Changing an antibody Fv against a Micromonospora SCP-2 protein

The starting design is an antibody Fv whose heavy and light chains sit against the strands and adjoining loops of an SCP-2 sterol transfer family protein from Micromonospora. Every structure and binding outcome here is a computed prediction, with no experimental measurement behind it.

Target: MADPIAEFFTALTLRHDTAVRKITGTIRCDLVADGRIEYWFVDIKDGDMDVSREKRDADCLIRADKTLFRRFVTGEGNAMVAWLGYRIYIAGRTDLFRAFERLFPGPVGARDPRNLAGGPGSLAR

Starting design: VH: QVQLVESGGVVVQPGGSLRLSCAASGFTFSYSAMHWVRQAPGKGLEWVSLIMNSGGSTHYSDSVKGRFTISRDNSKNSLYLQMNSLRTEDTALYYCAKENDDRDYGEWFDAWGQGTLVTVSS VL: QSVLTQPPSASGTPGQRVTISCSGSSAYIGLFFINWYQHLPGTAPKLLIYSNSNRPSGVPDRFSGSKSGTSASLAISGLQSEDEADYYCAAAGKFNSPVFGGGTKLTVL

The predicted pose of the binder on its target:
Amino acid sequence: MADPIAEFFTALTLRHDTAVRKITGTIRCDLVADGRIEYWFVDIKDGDMDVSREKRDADCLIRADKTLFRRFVTGEGNAMVAWLGYRIYIAGRTDLFRAFERLFPGPVGARDPRNLAGGPGSLAR
Amino acid sequence: QVQLVESGGVVVQPGGSLRLSCAASGFTFSYSAMHWVRQAPGKGLEWVSLIMNSGGSTHYSDSVKGRFTISRDNSKNSLYLQMNSLRTEDTALYYCAKENDDRDYGEWFDAWGQGTLVTVSS
Amino acid sequence: QSVLTQPPSASGTPGQRVTISCSGSSAYIGLFFINWYQHLPGTAPKLLIYSNSNRPSGVPDRFSGSKSGTSASLAISGLQSEDEADYYCAAAGKFNSPVFGGGTKLTVL
């Protein structure tokens, strides 16, 4: 069975999605499983995306349970709903998360963030 | 083998300034993020600030933000904390702490100094 | 203001098993690893458990850590007089800065 998380991230370098066309910034995804953190680093420059395993600070941190994140990349879950339900942690530039979330595959009609109302806060101030 | 030695703690008046130092040895200093942690009399440990291994990224607790500045000199294996606009609640034993280099299992402090005492009083 | 709550004290007699709890007040604590530090006043704090349950080299296996959801526990089996110390749980993340529990003073009777 292929790793759908790795497939999602490696495919980003080939995408020219309108959701990120005018976006510049960095995102680090911390995927937590089995006492470990799996890191994915996405560097977005005017919509062009480079992906690495870099562990440095990013403009936006996304931390999530790896099993839950797998559901986002397979279209079996909604990241905006998870954020509003306090199941994922977002820190830094939340505008980058909103743009990035649109890159997940989704069920028909499920992806308008305006239908979910504002985002929750961080772990601590 | 890893050693962290803080210095510079003295008695100072409210509103004053003070610079703490931490001398590091026994590891490659430039590979590690470094932190300050303090303990006020009769209180627990409180995280104060961090600086990433290159010095390019810094973070502060809300209680010190805007008043304290963390810095490092990797050529001298030294960590610093510049403390301005000191308040009586800043009275504490200040520890230098080293973060682990490998982050695959998260972040923790794998080495600590003995601390330097800062007393802010009239 | 502490995100992590510990009992202020615990006690036991030599040979007993003692547990120290660490309860997170934020839903996000489930996404962060819990570390434990042993602190004898007048000395440097010492790492006891990292990443919820791992012991660094040199820590006896009678110390163990666990975490479930937003709650964590440090267990000390075969309690010894030298275990009398302060114990802190901590959660560490880059953007949210490490936070410490309030600490637990363990007395060995």

Numbering runs sequentially along each chain. Binder residues are labelled heavy or light, and all others belong to the target.

The heavy chain makes mostly polar contacts. Heavy Ser57 and heavy His59 hydrogen-bond to Asp57, heavy Asp102 forms a salt bridge with Lys55, and heavy Asp104 pairs with both Arg36 and Lys55. The light chain mostly packs: light Tyr28, light Leu31 and light Phe32 gather around Tyr89, light Phe33 covers Val32 and Gly35 to Ile37, and light Phe95 rests on Leu61 and Ala91. Each step is made on, and compared with, the best design so far, called the incumbent.

Step 1. Q: What happens with phenylalanine in place of light Leu31, in CDR-L1? A: It ranks worse than the starting design. The leucine packs against Arg63, Ala64, Asp65, Ile88 and Tyr89. The ring keeps the last two, reaches Arg87 and makes a backbone hydrogen bond to Arg63, but leaves Ala64 and Asp65. Neighboring light Tyr28 also loses Tyr86 and Ile88, which suggests that the extra bulk disturbs the loop's fit.

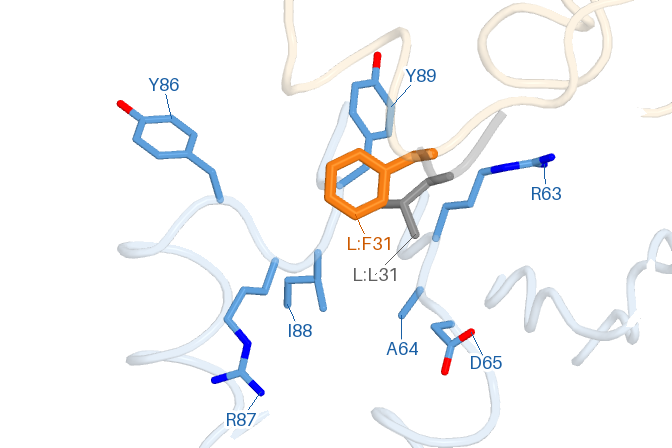
Phenylalanine in place of light Leu31 near Arg63, Ile88 and Tyr89, with the old side chain gray, the new one orange and target residues blue. These views use one predicted model apiece and draw its polar contacts as dashes; some don't hold up in repeat predictions, and the text doesn't count them.

Step 2. Q: How does asparagine in place of light Tyr28, in the same loop, fare? A: This mutation scores below the incumbent. Tyrosine spans Tyr86, Ile88 and Tyr89, whereas asparagine reaches only Tyr89. A short polar side chain probably covers too little of this hydrophobic patch, despite a new hydrogen bond from heavy Glu107 to Tyr39.

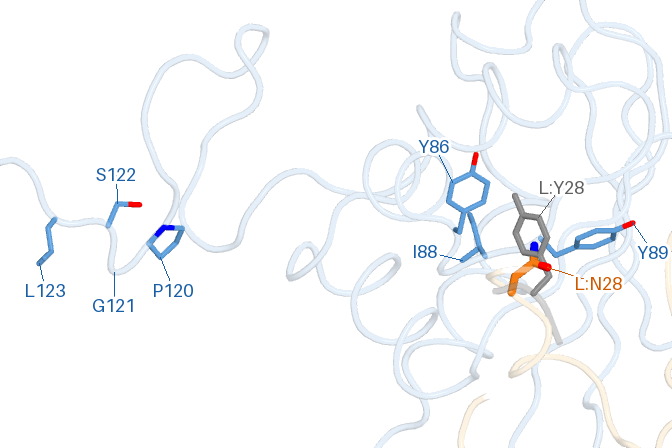
Asparagine in place of light Tyr28, with Tyr86, Ile88 and Tyr89.

Step 3. Q: What about aspartate in place of heavy Ser57, in CDR-H2? A: It ranks far worse. The serine hydrogen-bonds to the target's Asp57 and packs against it. The variant cannot be placed on the target reliably, so its contacts are unknown. A likely cause is that a hydrogen-bond donor has given way to a negative charge facing another negative charge.

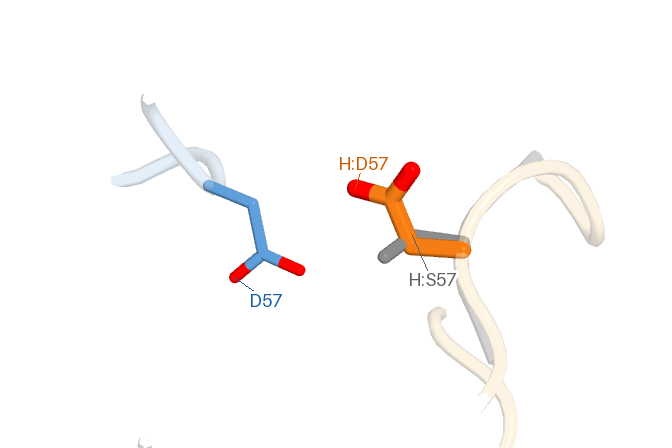
Aspartate in place of heavy Ser57, laid onto the earlier design's pose beside the target's Asp57.

Step 4. Q: Where does glutamine in place of heavy Asp102, in CDR-H3, leave the design? A: It ranks about level with the incumbent and is not kept. The salt bridge to Lys55 disappears, and glutamine finds no lasting partner. That bridge seems dispensable, perhaps because heavy Asp104 also pairs with Lys55.

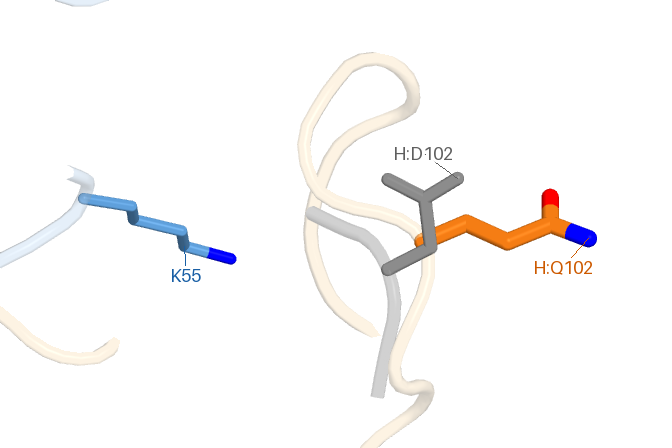
Glutamine in place of heavy Asp102, with Lys55.

Step 5. Q: What follows from serine in place of light Phe95, in CDR-L3? A: The design ranks worse. Phenylalanine lies on Leu61 and Ala91, while serine gives up both and makes a backbone hydrogen bond to Tyr89. The lost nonpolar cover apparently outweighs this bond and another from the backbone of heavy Tyr105 to Tyr39.

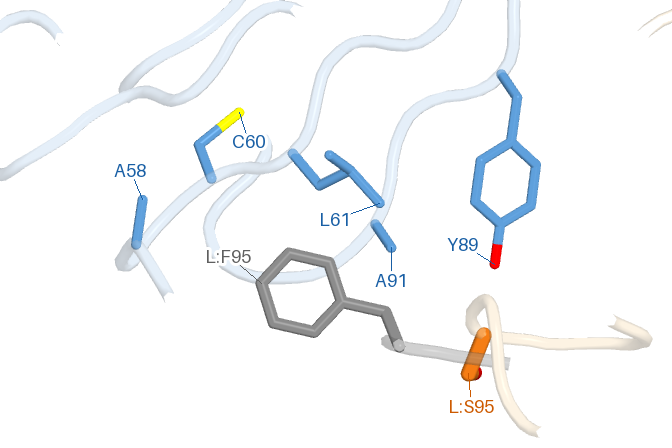
Serine in place of light Phe95, with Leu61, Tyr89 and Ala91.

Step 6. Q: How does tyrosine in place of heavy Met52, in CDR-H2, compare? A: It ranks better and becomes the incumbent. Methionine only grazes Asp57, but tyrosine packs against it. The broad, rigid ring plausibly fills space beside this loop residue without bringing a charge that would repel it.

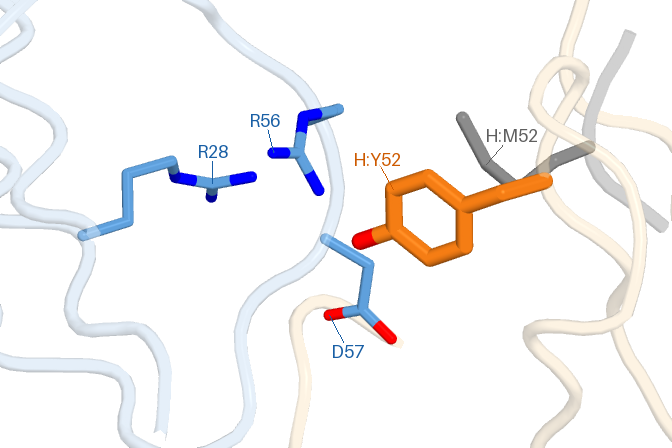
Tyrosine in place of heavy Met52, with Arg28, Arg56 and Asp57.

Step 7. Q: With heavy Tyr52 carried forward, what does methionine in place of heavy Gly106 do? A: It scores below the incumbent. This CDR-H3 glycine hardly reaches Ile37, and methionine adds packing on Tyr39 and Lys55. However, heavy Arg103 loses its hold on Tyr39, and Lys55 switches from heavy Asp102 to heavy Glu99. Contacts are both gained and lost, and they do not clearly explain the drop.

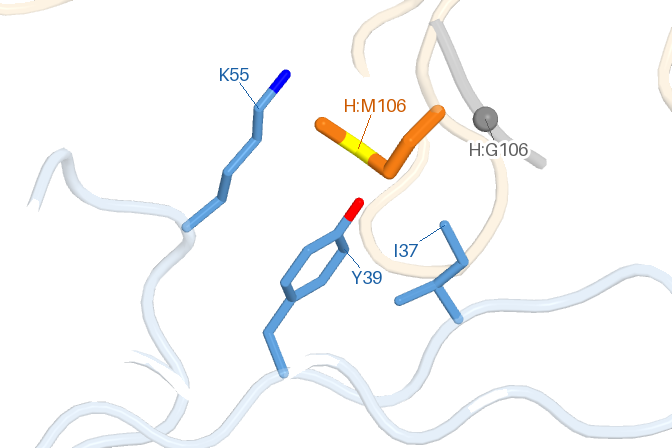
Methionine in place of heavy Gly106, with Ile37, Tyr39 and Lys55.

Step 8. Q: What comes of valine in place of heavy Ser54, in CDR-H2? A: The ranking is essentially unchanged, and the incumbent stays. Serine has no consistent partner, while valine packs on Arg56, as heavy Tyr52 now does too. Again heavy Arg103 leaves Tyr39 and Lys55 switches to heavy Glu99, so gains and losses may cancel.

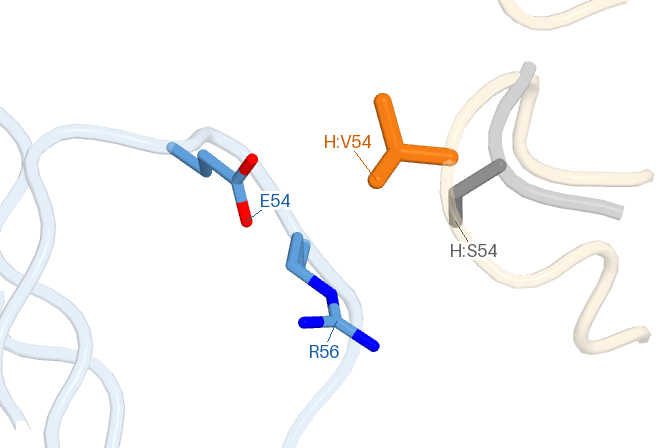
Valine in place of heavy Ser54 near Glu54 and Arg56, with the old binder laid onto the new pose.

Step 9. Q: How does the design respond to leucine in place of light Phe95? A: It ranks worse. In this incumbent the ring lies on Ala91 and Gly92, whereas leucine sits against Leu61, Arg63 and Tyr89. Since serine and leucine both fall short, being hydrophobic seems insufficient. The ring's flat shape and reach toward Ala91 may be what counts.

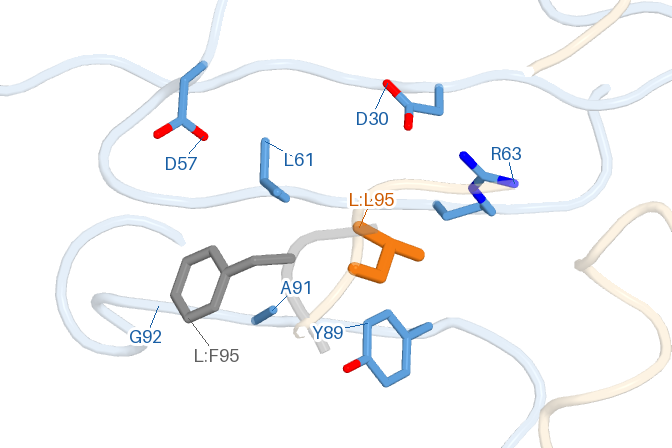
Leucine in place of light Phe95, with Leu61, Arg63, Tyr89, Ala91 and Gly92.

Step 10. Q: And aspartate in place of light Asn96, next along CDR-L3? A: This scores above the incumbent and replaces it. Asparagine only brushes Arg28 and Arg63. Aspartate, almost the same size but charged, forms a salt bridge with Arg28. It also lies near the negative Asp30, but the attraction evidently outweighs that repulsion.

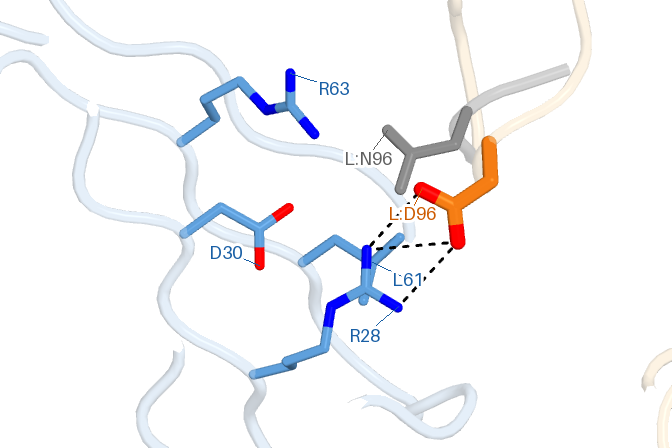
Aspartate in place of light Asn96, with Arg28, Asp30, Leu61 and Arg63.

Step 11. Q: With light Asp96 now included, what about phenylalanine in place of heavy Tyr105 together with serine in place of light Phe95? A: The pair ranks worse. Either ring at heavy 105 packs on Arg36. At light 95, packing on Leu61, Ala91 and Gly92 dwindles to faint contact with Leu61 and Tyr89. Serine alone scores below its incumbent in step 5, making it the likelier cause, but the heavy mutation is never tested separately.

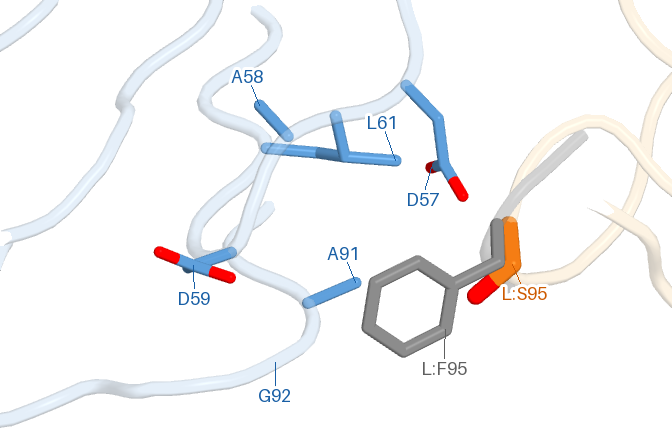
Serine in place of light Phe95, with Leu61, Ala91 and Gly92.

Step 12. Q: What is the effect of aspartate in place of light Leu31? A: The design scores far below the incumbent. Leucine packs on Arg63, Ala64, Asp65 and Ile88, with a backbone hydrogen bond to Arg63. Aspartate touches only Arg87, and the binder shifts on the target. A charge probably suits this partly nonpolar site poorly, especially near Asp65. Taken with step 1, this suggests that both size and hydrophobicity matter here.

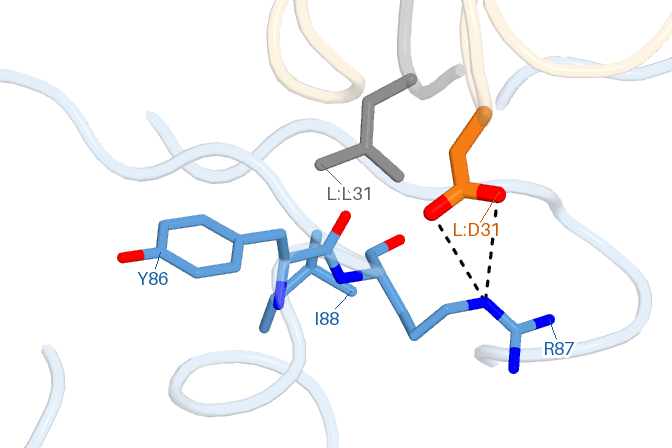
Aspartate in place of light Leu31 near Tyr86, Arg87 and Ile88, with the old binder laid onto the new pose.

Step 13. Q: How do valine in place of heavy Ser54 and glutamate in place of heavy Arg103 fare together? A: They rank better, and both enter the incumbent. Valine again adds packing on Arg56. The arginine packs on Tyr39 and hydrogen-bonds to it through the backbone, but sits near the positive Arg28; glutamate merely skims Arg36. Lys55 trades heavy Asp102 and heavy Asp104 for heavy Glu99, and heavy Tyr105 moves onto Tyr39. Relief of repulsion may help, as valine alone makes no difference in step 8. Still, glutamate is never tried alone, so the gain belongs to the pair.

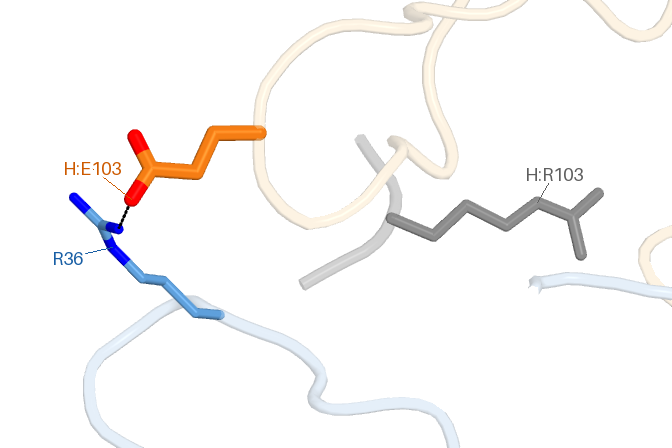
Glutamate in place of heavy Arg103 near Arg36, with the old binder laid onto the new pose.

Step 14. Q: What results from glutamine in place of light Phe32 along with tyrosine in place of light Phe95? A: The combination ranks far worse. Light Phe32 packs on Arg63 and Tyr89, but glutamine holds no stable contact. Tyrosine keeps Leu61 and Gly92 and loses Ala91, while heavy Gly106 loses its backbone hydrogen bond to Lys55. Reduced aromatic packing is a plausible cause, though the two mutations' shares cannot be separated.

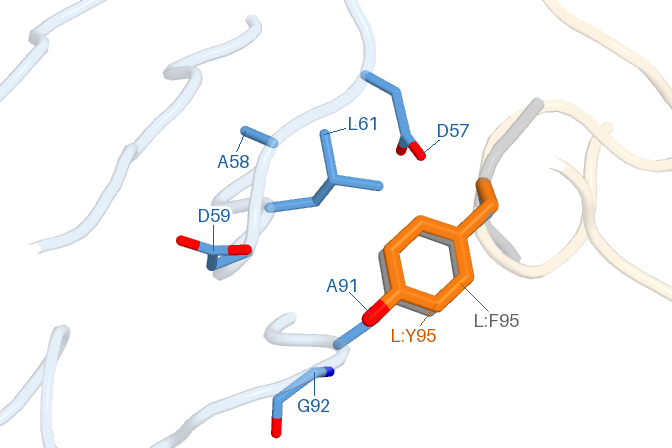
Tyrosine in place of light Phe95, with Leu61, Ala91 and Gly92.

Step 15. Q: Where does arginine in place of light Asn54, in CDR-L2, rank? A: It roughly ties with the incumbent and is set aside. Asparagine makes no regular contact. Arginine hydrogen-bonds to the backbone of Asp34 but brings its positive charge near Arg36, and the two effects may offset each other.

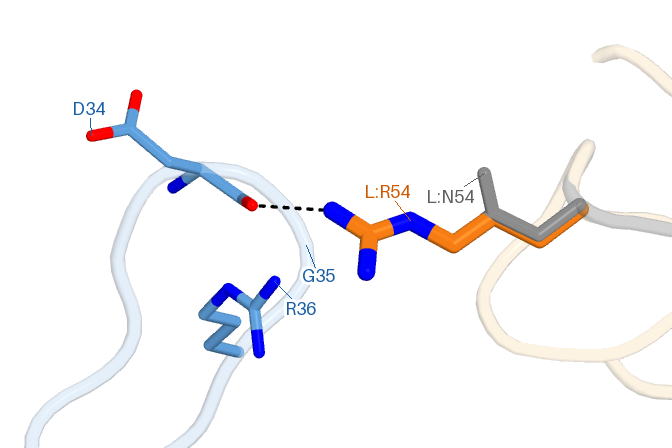
Arginine in place of light Asn54, with Asp34, Gly35 and Arg36.

Step 16. Q: What does asparagine in place of heavy Gly106 bring? A: It scores about the same, so glycine stays. Asparagine keeps the backbone hydrogen bond to Lys55, packs on that residue and hydrogen-bonds to Tyr39. Meanwhile heavy Asp104 loses its salt bridge with Arg36, and heavy Tyr105 leaves Tyr39. The loop appears to exchange one set of contacts for another of similar value.

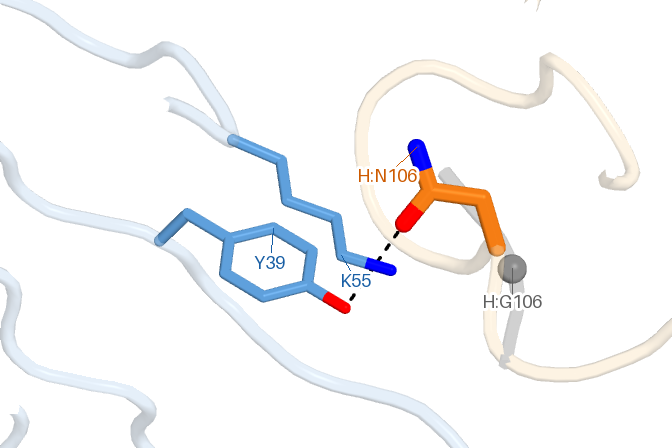
Asparagine in place of heavy Gly106, with Tyr39 and Lys55.

Step 17. Q: What about arginine in place of heavy Asp104 combined with leucine in place of heavy Gly106? A: The ranking scarcely moves, and neither is kept. Arginine forfeits the salt bridge with Arg36 and sits near the positive Arg53, but forms a backbone-to-backbone hydrogen bond with Ile37. Leucine replaces glycine's backbone bond to Lys55 with packing on Tyr39 and Lys55. These effects may balance, and bulk at heavy 106 is evidently not always a penalty.

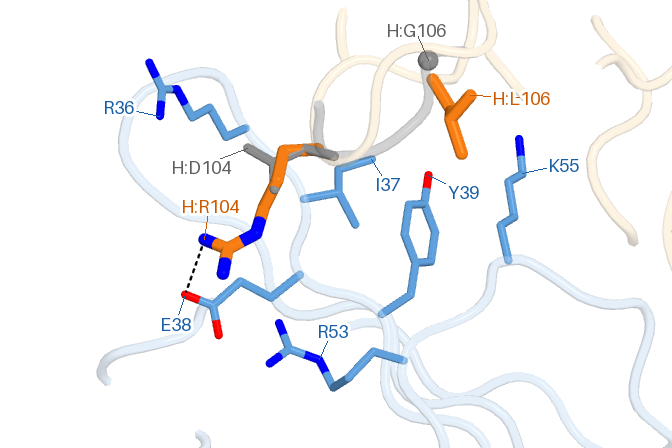
Arginine in place of heavy Asp104 and leucine in place of heavy Gly106, with Arg36, Ile37, Tyr39, Arg53 and Lys55.

The best design overall is the incumbent from step 13, carrying heavy Tyr52, heavy Val54, heavy Glu103 and light Asp96. It ranks far better than the start, and its interface is predicted with confidence.

Final design: VH: QVQLVESGGVVVQPGGSLRLSCAASGFTFSYSAMHWVRQAPGKGLEWVSLIYNVGGSTHYSDSVKGRFTISRDNSKNSLYLQMNSLRTEDTALYYCAKENDDEDYGEWFDAWGQGTLVTVSS VL: QSVLTQPPSASGTPGQRVTISCSGSSAYIGLFFINWYQHLPGTAPKLLIYSNSNRPSGVPDRFSGSKSGTSASLAISGLQSEDEADYYCAAAGKFDSPVFGGGTKLTVL

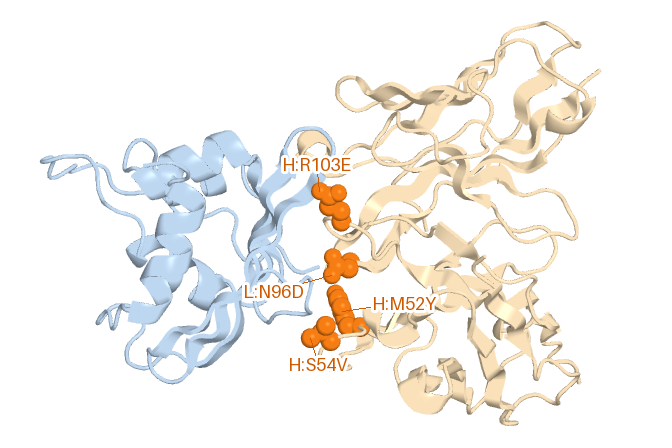
The whole final complex, with the target pale blue, the binder pale orange and the side chains that differ from the start as orange spheres.

What does this target want from a binder? The predictions favor close-fitting hydrophobic side chains on the light chain: light Tyr28 over Tyr86, Ile88 and Tyr89, light Leu31 against Arg63, Ala64 and Ile88, and light Phe95 over Leu61, Ala91 and Gly92. Light Phe32 and light Phe33 extend this packing, though the first is changed only in a pair and the second never.

Around Arg56 and Asp57, the predictions favor a ring at heavy 52 and serine at heavy 57, with heavy His59 adding a hydrogen bond. The target's basic residues are met by acids: light Asp96 at Arg28, heavy Glu99 at Lys55, heavy Asp104 at Arg36 and heavy Glu107 at Arg63. Of these, only light Asp96 has a benefit shown in isolation, and heavy Glu103 is favored in company with heavy Val54.

The modelled results argue against aspartate at heavy 57 or light 31, phenylalanine at light 31, methionine at heavy 106, and smaller side chains at light 28 or light 95. Added contacts in CDR-H3 often come at the cost of others and do not by themselves improve predicted binding.